Engineer: What surface does this minibinder cover on the DUF4123 domain-containing protein from Xanthomonas oryzae?

The target sequence is: MRYYAVIDSAQRPHFHERLDRLGAAYCSLFDQQAEESLTEIAPLLVACDRADPTSRLALELERLGAAKPAVSYIGSALPMQDLACHFRAFHLVKVPAEQGERDMLLRWYDTRILPVWLQLLTAEQKAVFTAGIEQWHYFDRFGDVQPLPLPGPLAAGL

The starting binder is: MKQTLIFKMSNGNEVEITASIYDSSGKELSADEYKELIDDDDSDEDIDIEYETPDGKKRTLTLYR

The predicted pose of the binder on its target:
């Protein structure tokens, strides 16, 4: 089991600089995407150790999550790059327009949006979005940690 | 008035939603007003999509421009 945090750094711009100073392993979910140039506000996937809640990284994530609905925690067997590649498919959505398609941003990593987005999905769509994820918790708008309901093992109808 | 929206993800998956659509000021958009907003290249207007779960709860999803 590997442990990650997802950070909505648009709610705390430049948070990647803080991660750099901490020596944290992380990547941007906008890398190799149309939004690649938005480095200051890009959602971040951060490797973290949930077993040491007193590490400097753990304390910084807790402080941010308690103040803003911008932090969630993931348990997964997937390596960071595989999980990041998976997530990069979901933030840019296309809606029909008169002469083609319009790009819109789905900020699923905003923890006010995350649970709403998941509830909108069918069981099959949930299984796709949460594929390879075993645990997911998020800070709600009150700064409280909530479980994100995940499909059971049978919902992996990939 | 509820409308049908289709979101297409980068991996080709589609999500279809029947919902009420609002602009950022909270004004409910007619089908024609929504089309005009989406077709406007210069618009930076976000939209709120309000749908109702089977148990009668209303949920709102925001999409950003």
């Amino acid at each position: 089991m590997r442990y990650y945090a997802v950070i909505d750094s648009a709610q705390r711009p430049h948070f990647h600089e803080r991660l750099d100073r901490l020596g944290a392993a992380y990547c941007s979910l906008f890398d190799q995407q149309a939004e690649e140039s938005l480095t200051e506000i890009a959602p971040l996937l951060v490797a973290c150790d949930r077993a040491d809640p007193t590490s400097r990284l753990a304390l910084e994530l807790e402080r941010l999550g308690a103040a803003k609905p911008a932090v969630s925690y993931i348990g997964s067997a997937l390596p960071m790059q595989d999980l990041a590649c998976h997530f990069r498919a979901f933030h840019l959505v296309k809606v029909p327009a008169e002469q083609g398609e319009r790009d819109m941003l789905l900020r699923w990593y905003d923890t006010r949006i995350l649970p709403v987005w998941l509830q909108l999905l069918t069981a099959e769509q949930k299984a796709v979005f949460t594929a390879g994820i075993e645990q997911w918790h998020y800070f709600d708008r009150f700064g409280d940690v909530q479980p994100l309901p995940l499909p059971g093992p049978l919902a992996a109808g990939l | 008035m509820k409308q049908t929206l289709i979101f297409k993800m980068s991996n080709g998956n589609e999500v279809e939603i029947t919902a009420s659509i609002y602009d950022s000021s909270g004004k409910e958009l007619s089908a024609d007003e929504y089309k005009e907003l989406i077709d406007d290249d210069d618009s930076d207007e976000d939209i709120d999509i309000e749908y109702e779960t089977p148990d009668g709860k209303k949920r709102t999803l925001t999409l950003y421009r």

Analyst: It covers exposed strands, the charged loop between them and a neighboring, largely hydrophobic helical surface. Residues numbered up to 65 here are the binder's, and those from 89 onward are the target's. All structures and binding effects are computed rather than measured.

Engineer: Binder M9, in the first strand, rests on target F90, V93 and W117, while K35, in the helix, grazes E98. Is binding diminished in the M9->L/K35->L variant?

Analyst: No, predicted binding is about the same, and the starting design remains the incumbent. L9 keeps those partners and L35 meets A97. Leucine appears to be an adequate hydrophobic substitute for methionine.

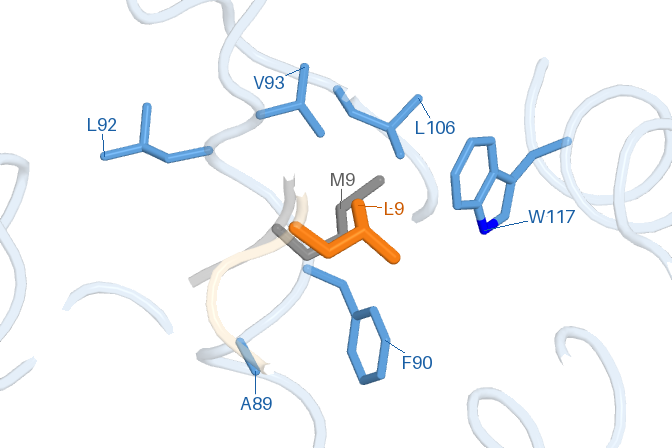
M9->L near target F90, V93 and W117, with the old side chain gray, the new one orange and target residues blue. The close-ups each come from a single predicted structure, whose polar contacts are dashed; the text counts only contacts that most of the models share.

Engineer: Next to M9, loop residue S10 shares a backbone hydrogen bond with target A89. Does M9->V/S10->N disrupt association?

Analyst: No, modelled association is essentially unaffected, and the incumbent stays. V9 loses V93, and N10 touches A89 without the bond. Binder F7 picks up V93, which may compensate.

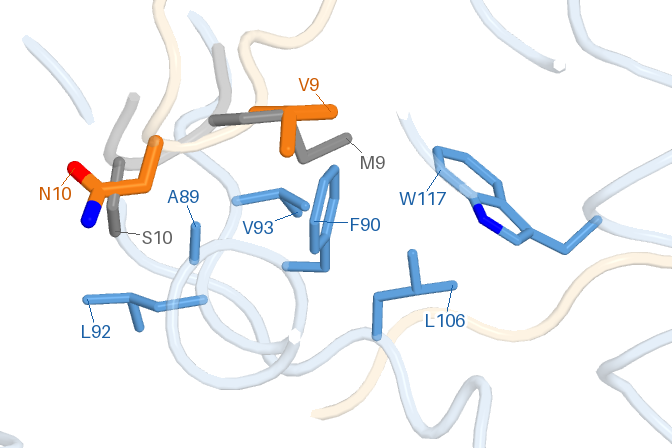
M9->V/S10->N beside target A89, F90, V93 and W117.

Engineer: In the loop after the helix, D40 skims target R102 and D41 forms a salt bridge with it. Does D40->L/D41->P compromise recognition?

Analyst: Yes, predicted recognition is compromised, so the pair is dropped. Both new residues scarcely reach R102. The lost charge pairing is a likely cause, though proline may also constrain the loop.

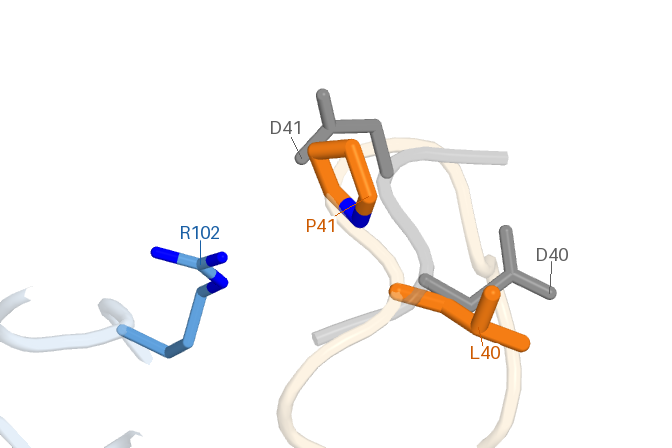
D40->L/D41->P with target R102.

Engineer: Y51, in the third strand, lies against target V116 and L120 and hydrogen-bonds to their backbone. Does Y51->F diminish binding?

Analyst: No, predicted binding is greatly enhanced, and this becomes the incumbent. F51 gives up the bonds but sits against V116, Q119 and L120, while binder L61 gains V116. Removing the hydroxyl probably lets the ring settle better and avoids the cost of stripping water from a polar group.

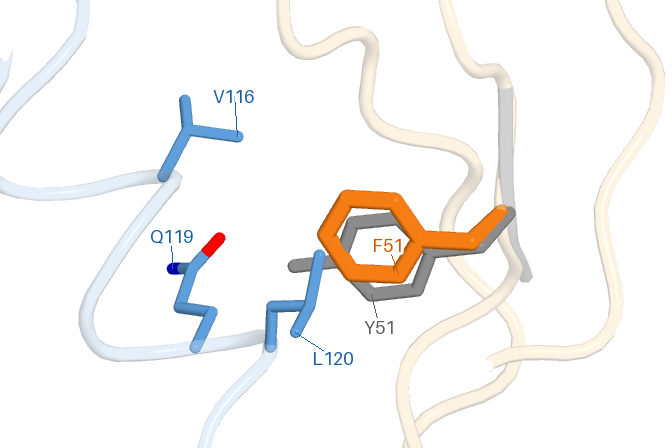
Y51->F beside target V116, Q119 and L120.

Engineer: First-strand F7 now touches target V93 and W117, and K35 has a salt bridge to E98. Does F7->I/K35->L disrupt association?

Analyst: No, computed association is promoted, and both mutations carry forward. I7 keeps V93, L35 meets A97, and binder L5 gains P96. Isoleucine may suit the strand, and leucine the nonpolar part of the target's loop, but neither mutation is tested alone.

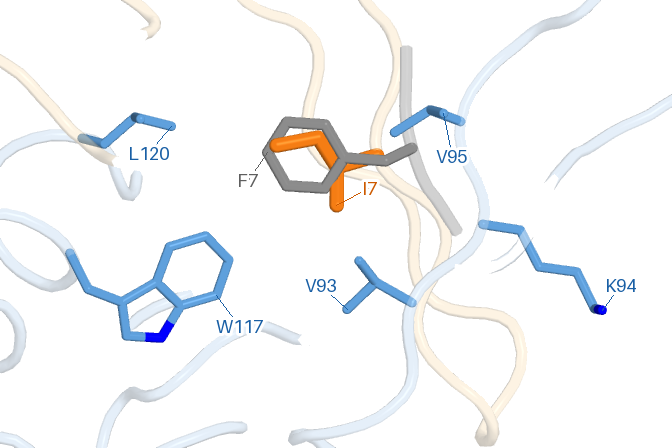
F7->I near target V93, V95 and W117.

Engineer: Among the strand residues, I6 brushes target K94, V95 and P96, and I47 touches M104. Y64 lies against R107 and I113, with a backbone bond to L105. Does I6->M/I47->Y/Y64->Q compromise recognition?

Analyst: Yes, severely in the prediction, so the incumbent holds. M6 reaches P96 and Y47 keeps M104. Q64 retains the backbone bond but loses I113, and binder L5 and Y34 leave P96. Losing the ring at 64 or crowding position 47 could be responsible.

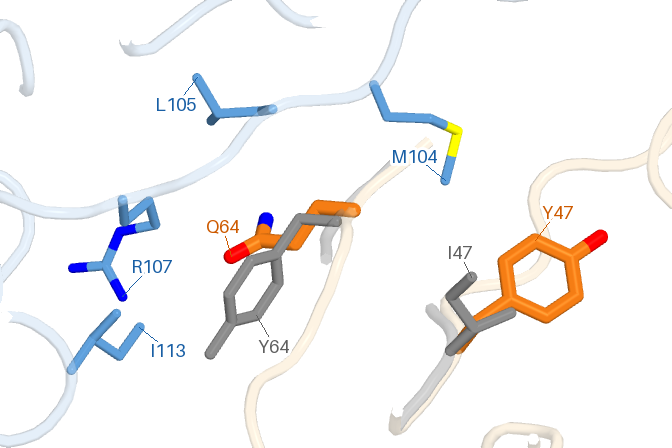
I47->Y/Y64->Q with target M104, L105, R107 and I113.

Engineer: L63, in the fourth strand, nestles against target M104 and L106. Is binding diminished in the L63->Y variant?

Analyst: Yes, predicted binding is greatly diminished, and leucine stays. The binder cannot be placed reliably, so its new contacts are unknown. Tyrosine is plausibly too large or too polar for this spot.

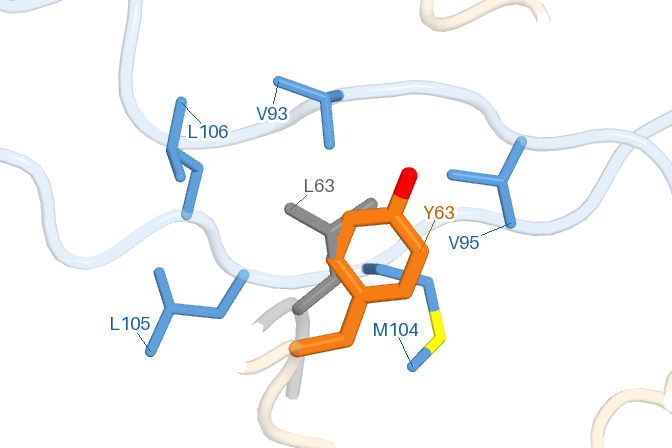
L63->Y near target V93, M104 and L106.

Engineer: S10 bonds to the backbone of target A89 and L92. In the second strand, N13 hardly reaches V128 and I17 touches L120. Does S10->A/N13->M/I17->V disrupt association?

Analyst: No, association is predicted to improve, making this the incumbent. A10 keeps the A89 bond but loses L92, V17 keeps L120, and M13 spreads across F90, Q125 and V128. That added packing is a plausible reason, although the three effects cannot be separated.

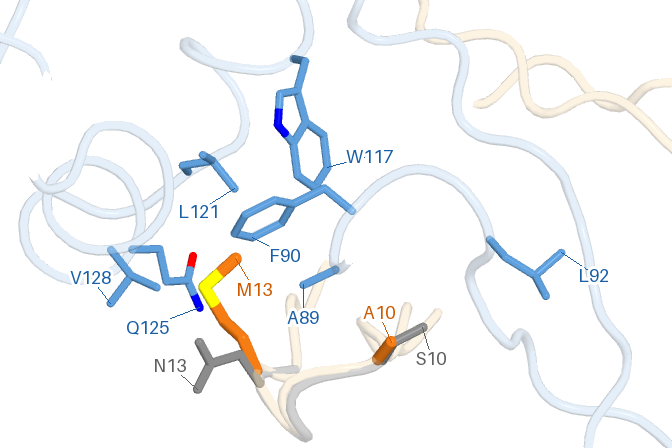
S10->A/N13->M beside target A89, F90, Q125 and V128.

Engineer: I6 makes only glancing contact with target K94, V95 and P96. Does I6->Y compromise recognition?

Analyst: No, computed recognition is about the same, and I6 stays. Tyrosine is just as loosely engaged, suggesting that this side chain lies mostly outside the interface.

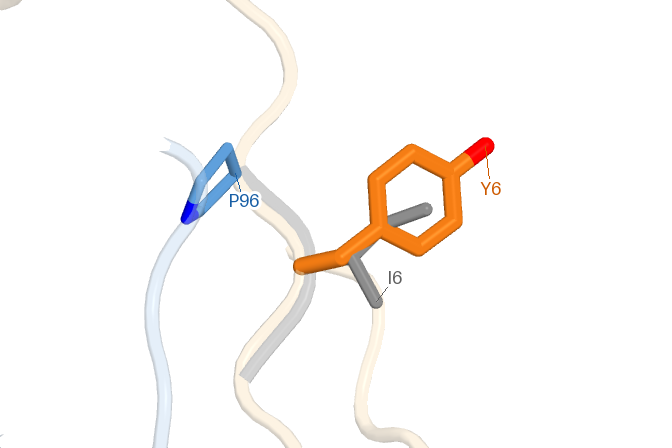
I6->Y with target P96.

Engineer: M9 still sits on target F90, V93 and W117, and second-strand V15 on L120 and L121. Is binding diminished with M9->L/V15->I?

Analyst: No, expected binding is roughly level, leaving the incumbent in place. Both positions keep their partners, and I15 adds W117. These conservative swaps seem to preserve packing that is already adequate.

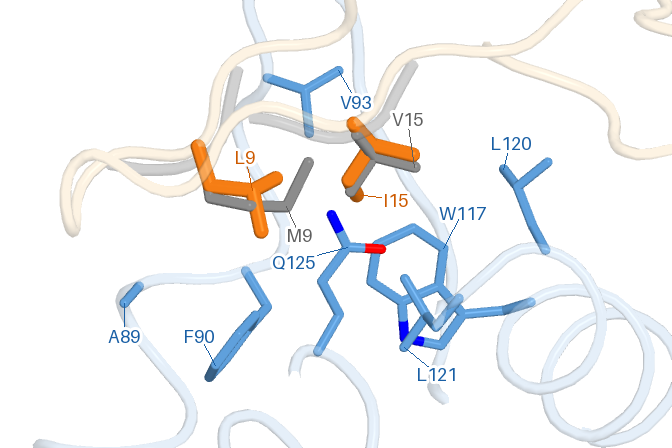
M9->L/V15->I near target F90, V93, W117, L120 and L121.

Engineer: V15 has those two target leucines as partners, while fourth-strand T60 just grazes V116. Does V15->Q/T60->Y disrupt association?

Analyst: Yes, modelled association is disrupted, and neither is kept. Q15 touches W117 and L120 and bonds to the L120 backbone, but loses L121. Y60 stays peripheral, while binder F51 loses Q119 and L61 loses V116. The new bond may not repay the disturbed packing.

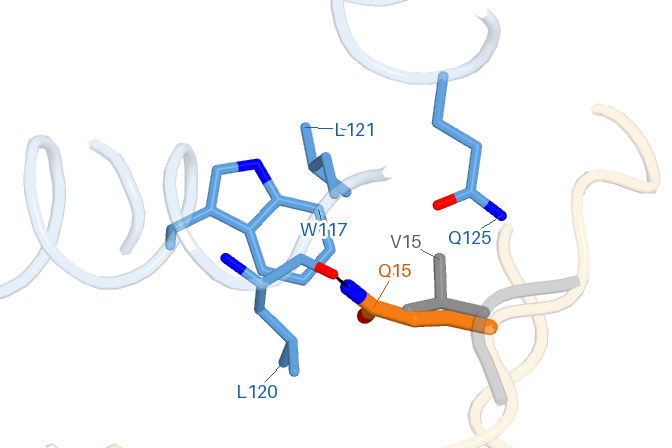
V15->Q beside target W117, L120, L121 and Q125.

Engineer: E14, in the second strand, hydrogen-bonds through its backbone to target Q125. Does E14->D compromise recognition?

Analyst: No, predicted recognition is essentially unaffected, and E14 stays. Aspartate makes the same bond, presumably because a backbone contact depends little on side-chain length.

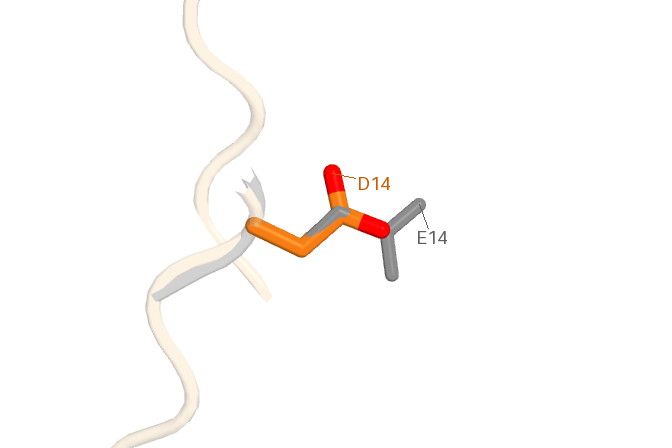
E14->D, with no target residue close enough to draw.

Engineer: Helix residue I38 touches target V95, A97 and R102. F51 covers V116, Q119 and L120, and Y64 covers R107 and I113. Is binding diminished in I38->A/F51->V/Y64->L?

Analyst: Yes, computed binding is diminished, so the variant is set aside. A38 packs only against A97, with a backbone bond to R102. V51 keeps only L120, and L64 loses I113. Smaller side chains probably leave the surface underfilled, but no single mutation can be blamed.

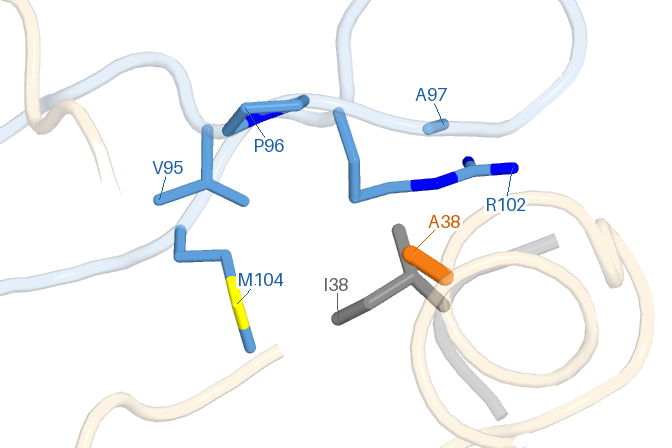
I38->A near target V95, A97 and R102.

Engineer: Does M9->I, at the methionine lying on target F90, V93 and W117, disrupt association?

Analyst: No, predicted association hardly changes, and M9 stays. Isoleucine reaches the same partners, so this patch seems to accept several aliphatic shapes.

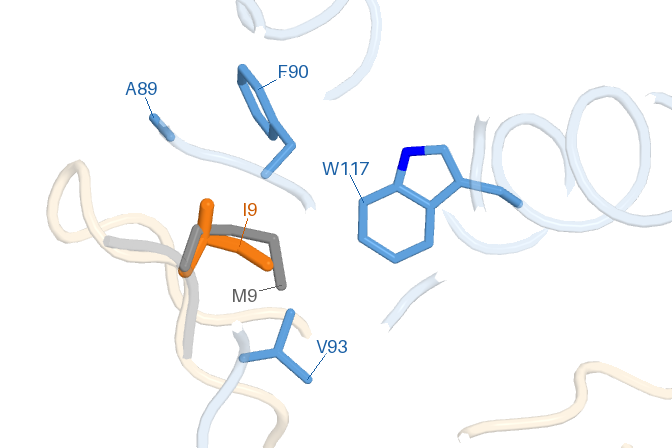
M9->I beside target A89, F90, V93 and W117.

Engineer: I7 touches target V93, M13 spans F90, Q125 and V128, and F51 rests on V116, Q119 and L120. Does I7->R/M13->F/F51->Y compromise recognition?

Analyst: Yes, predicted recognition is badly compromised, and the incumbent stands. No dependable bound arrangement emerges to explain it. The variant restores the previously disfavored hydroxyl at 51, and charge at 7 or a rigid ring at 13 may add to the cost.

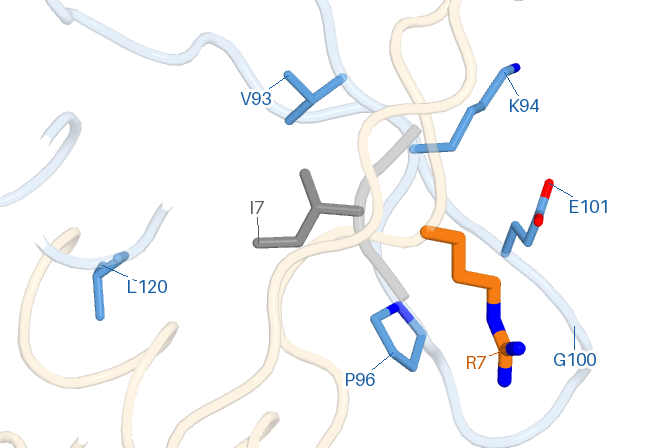
I7->R near target V93, K94, P96 and E101.

Engineer: V15 contacts target L120 and L121, loop residue E45 skims M104, and Y64 leans on R107 and I113. Is binding diminished with V15->Y/E45->M/Y64->M?

Analyst: Yes, modelled binding falls sharply, and none is retained. Y15 loses L120 and lies against W117, L121 and Q125. M45 remains marginal, and M64 loses I113. Excess bulk at 15 and the missing ring at 64 are both possible causes.

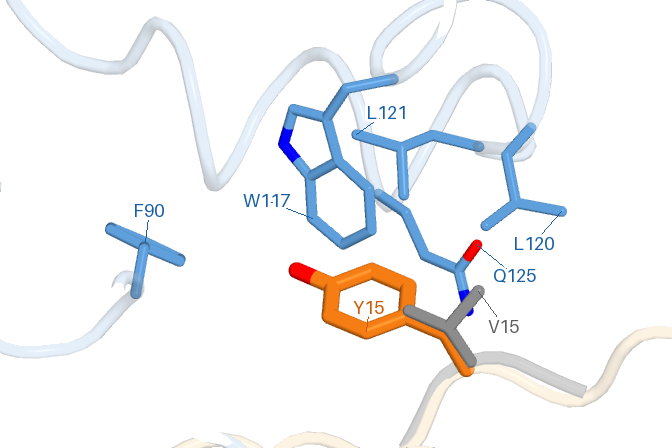
V15->Y with target W117, L120, L121 and Q125.

Engineer: Does V15->T alone, against target L120 and L121, disrupt association?

Analyst: No, computed association is about level, and valine stays. T15 keeps both leucines, adds W117 and hydrogen-bonds to Q125. Its valine-like shape probably preserves the fit while the hydroxyl finds a partner.

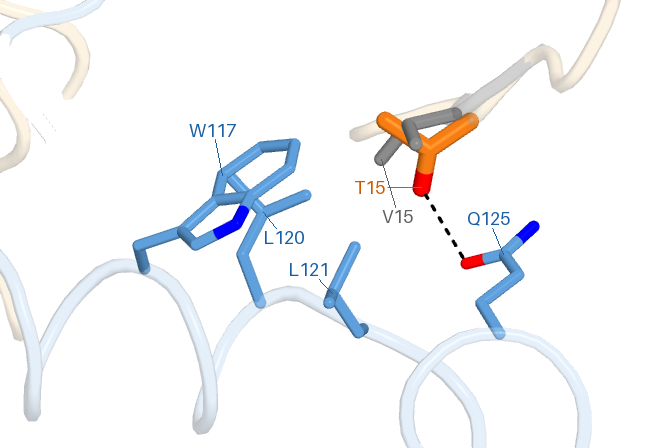
V15->T beside target W117, L120, L121 and Q125.

Engineer: Helix residue D39 bonds to the backbone of target E98, close to that residue's like charge, and forms a salt bridge with R102. F51 covers V116, Q119 and L120. Does D39->S/F51->L compromise recognition?

Analyst: Yes, recognition is predicted to suffer, so both are dropped. S39 keeps the hydrogen bonds but sheds both the repulsion and the salt bridge. L51 holds only L120. Either the lost charge pair or the reduced helix coverage could explain it.

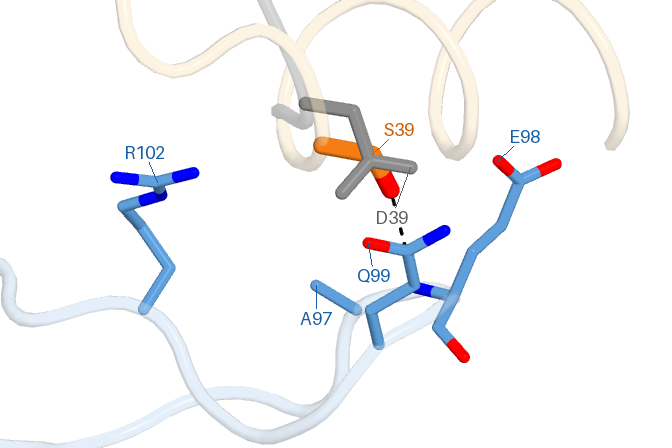
D39->S near target A97, E98, Q99 and R102.

Engineer: I7 touches target V93, M9 meets F90, V93 and W117, and A10 pairs with the A89 backbone. Is binding diminished in I7->L/M9->R/A10->G?

Analyst: Yes, predicted binding is greatly diminished, and the incumbent remains. L7 makes only faint contacts, R9 keeps just F90, and G10 has no stable partner. Charge on a hydrophobic patch and a more flexible loop may together loosen this edge.

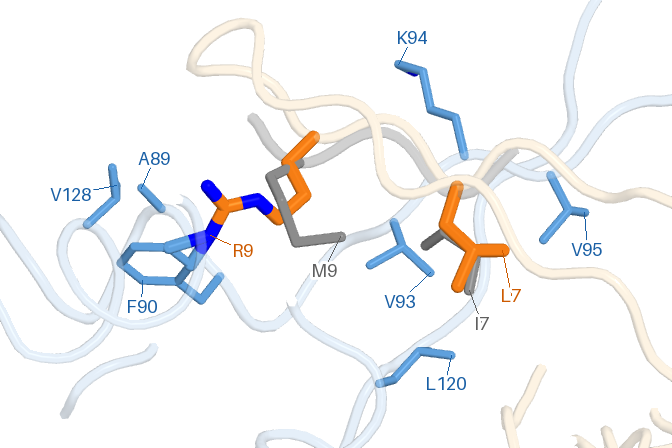
I7->L/M9->R with target F90, V93, K94 and V95.

Engineer: Which design comes out best overall?

Analyst: The one carrying F7->I/S10->A/N13->M/I17->V/K35->L/Y51->F. It is predicted to bind far better than the start, with a confidently modelled interface.

Its sequence is: MKQTLIIKMANGMEVEVTASIYDSSGKELSADEYLELIDDDDSDEDIDIEFETPDGKKRTLTLYR

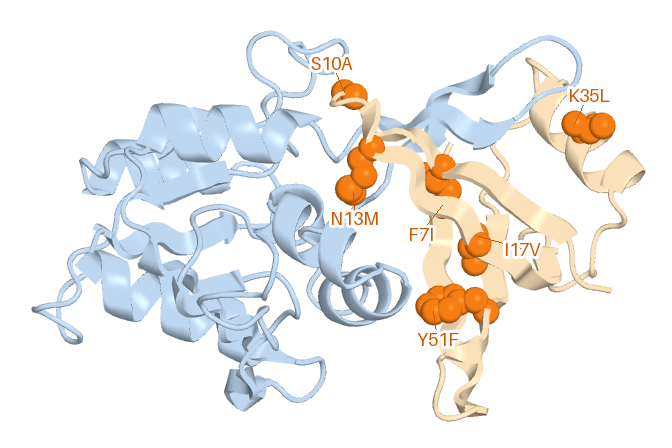
The final complex, with the target pale blue, the binder pale orange and side chains that differ from the start as orange spheres.

Engineer: What does this target want from a binder?

Analyst: The predictions favor well-fitted hydrophobic side chains, framed by backbone hydrogen bonds from binder positions 8, 10 and 64 to target K94, A89 and L105. The clearest preferences, each from a single mutation, are phenylalanine over tyrosine at 51, against V116 and L120, and leucine over tyrosine at 63, against M104 and L106. Position 9 accepts several aliphatic residues on F90 and W117, and position 15 suits compact, branched ones, including threonine.

With less certainty, because the mutations come in groups, the predictions favor I7, M13 reaching toward V128, L35 and I38 beside A97, Y64 on I113, and aspartates facing R102. They argue against arginine at 7 or 9, a bulky ring at 15, smaller side chains at 38, 51 or 64, and giving up the salt bridges to R102.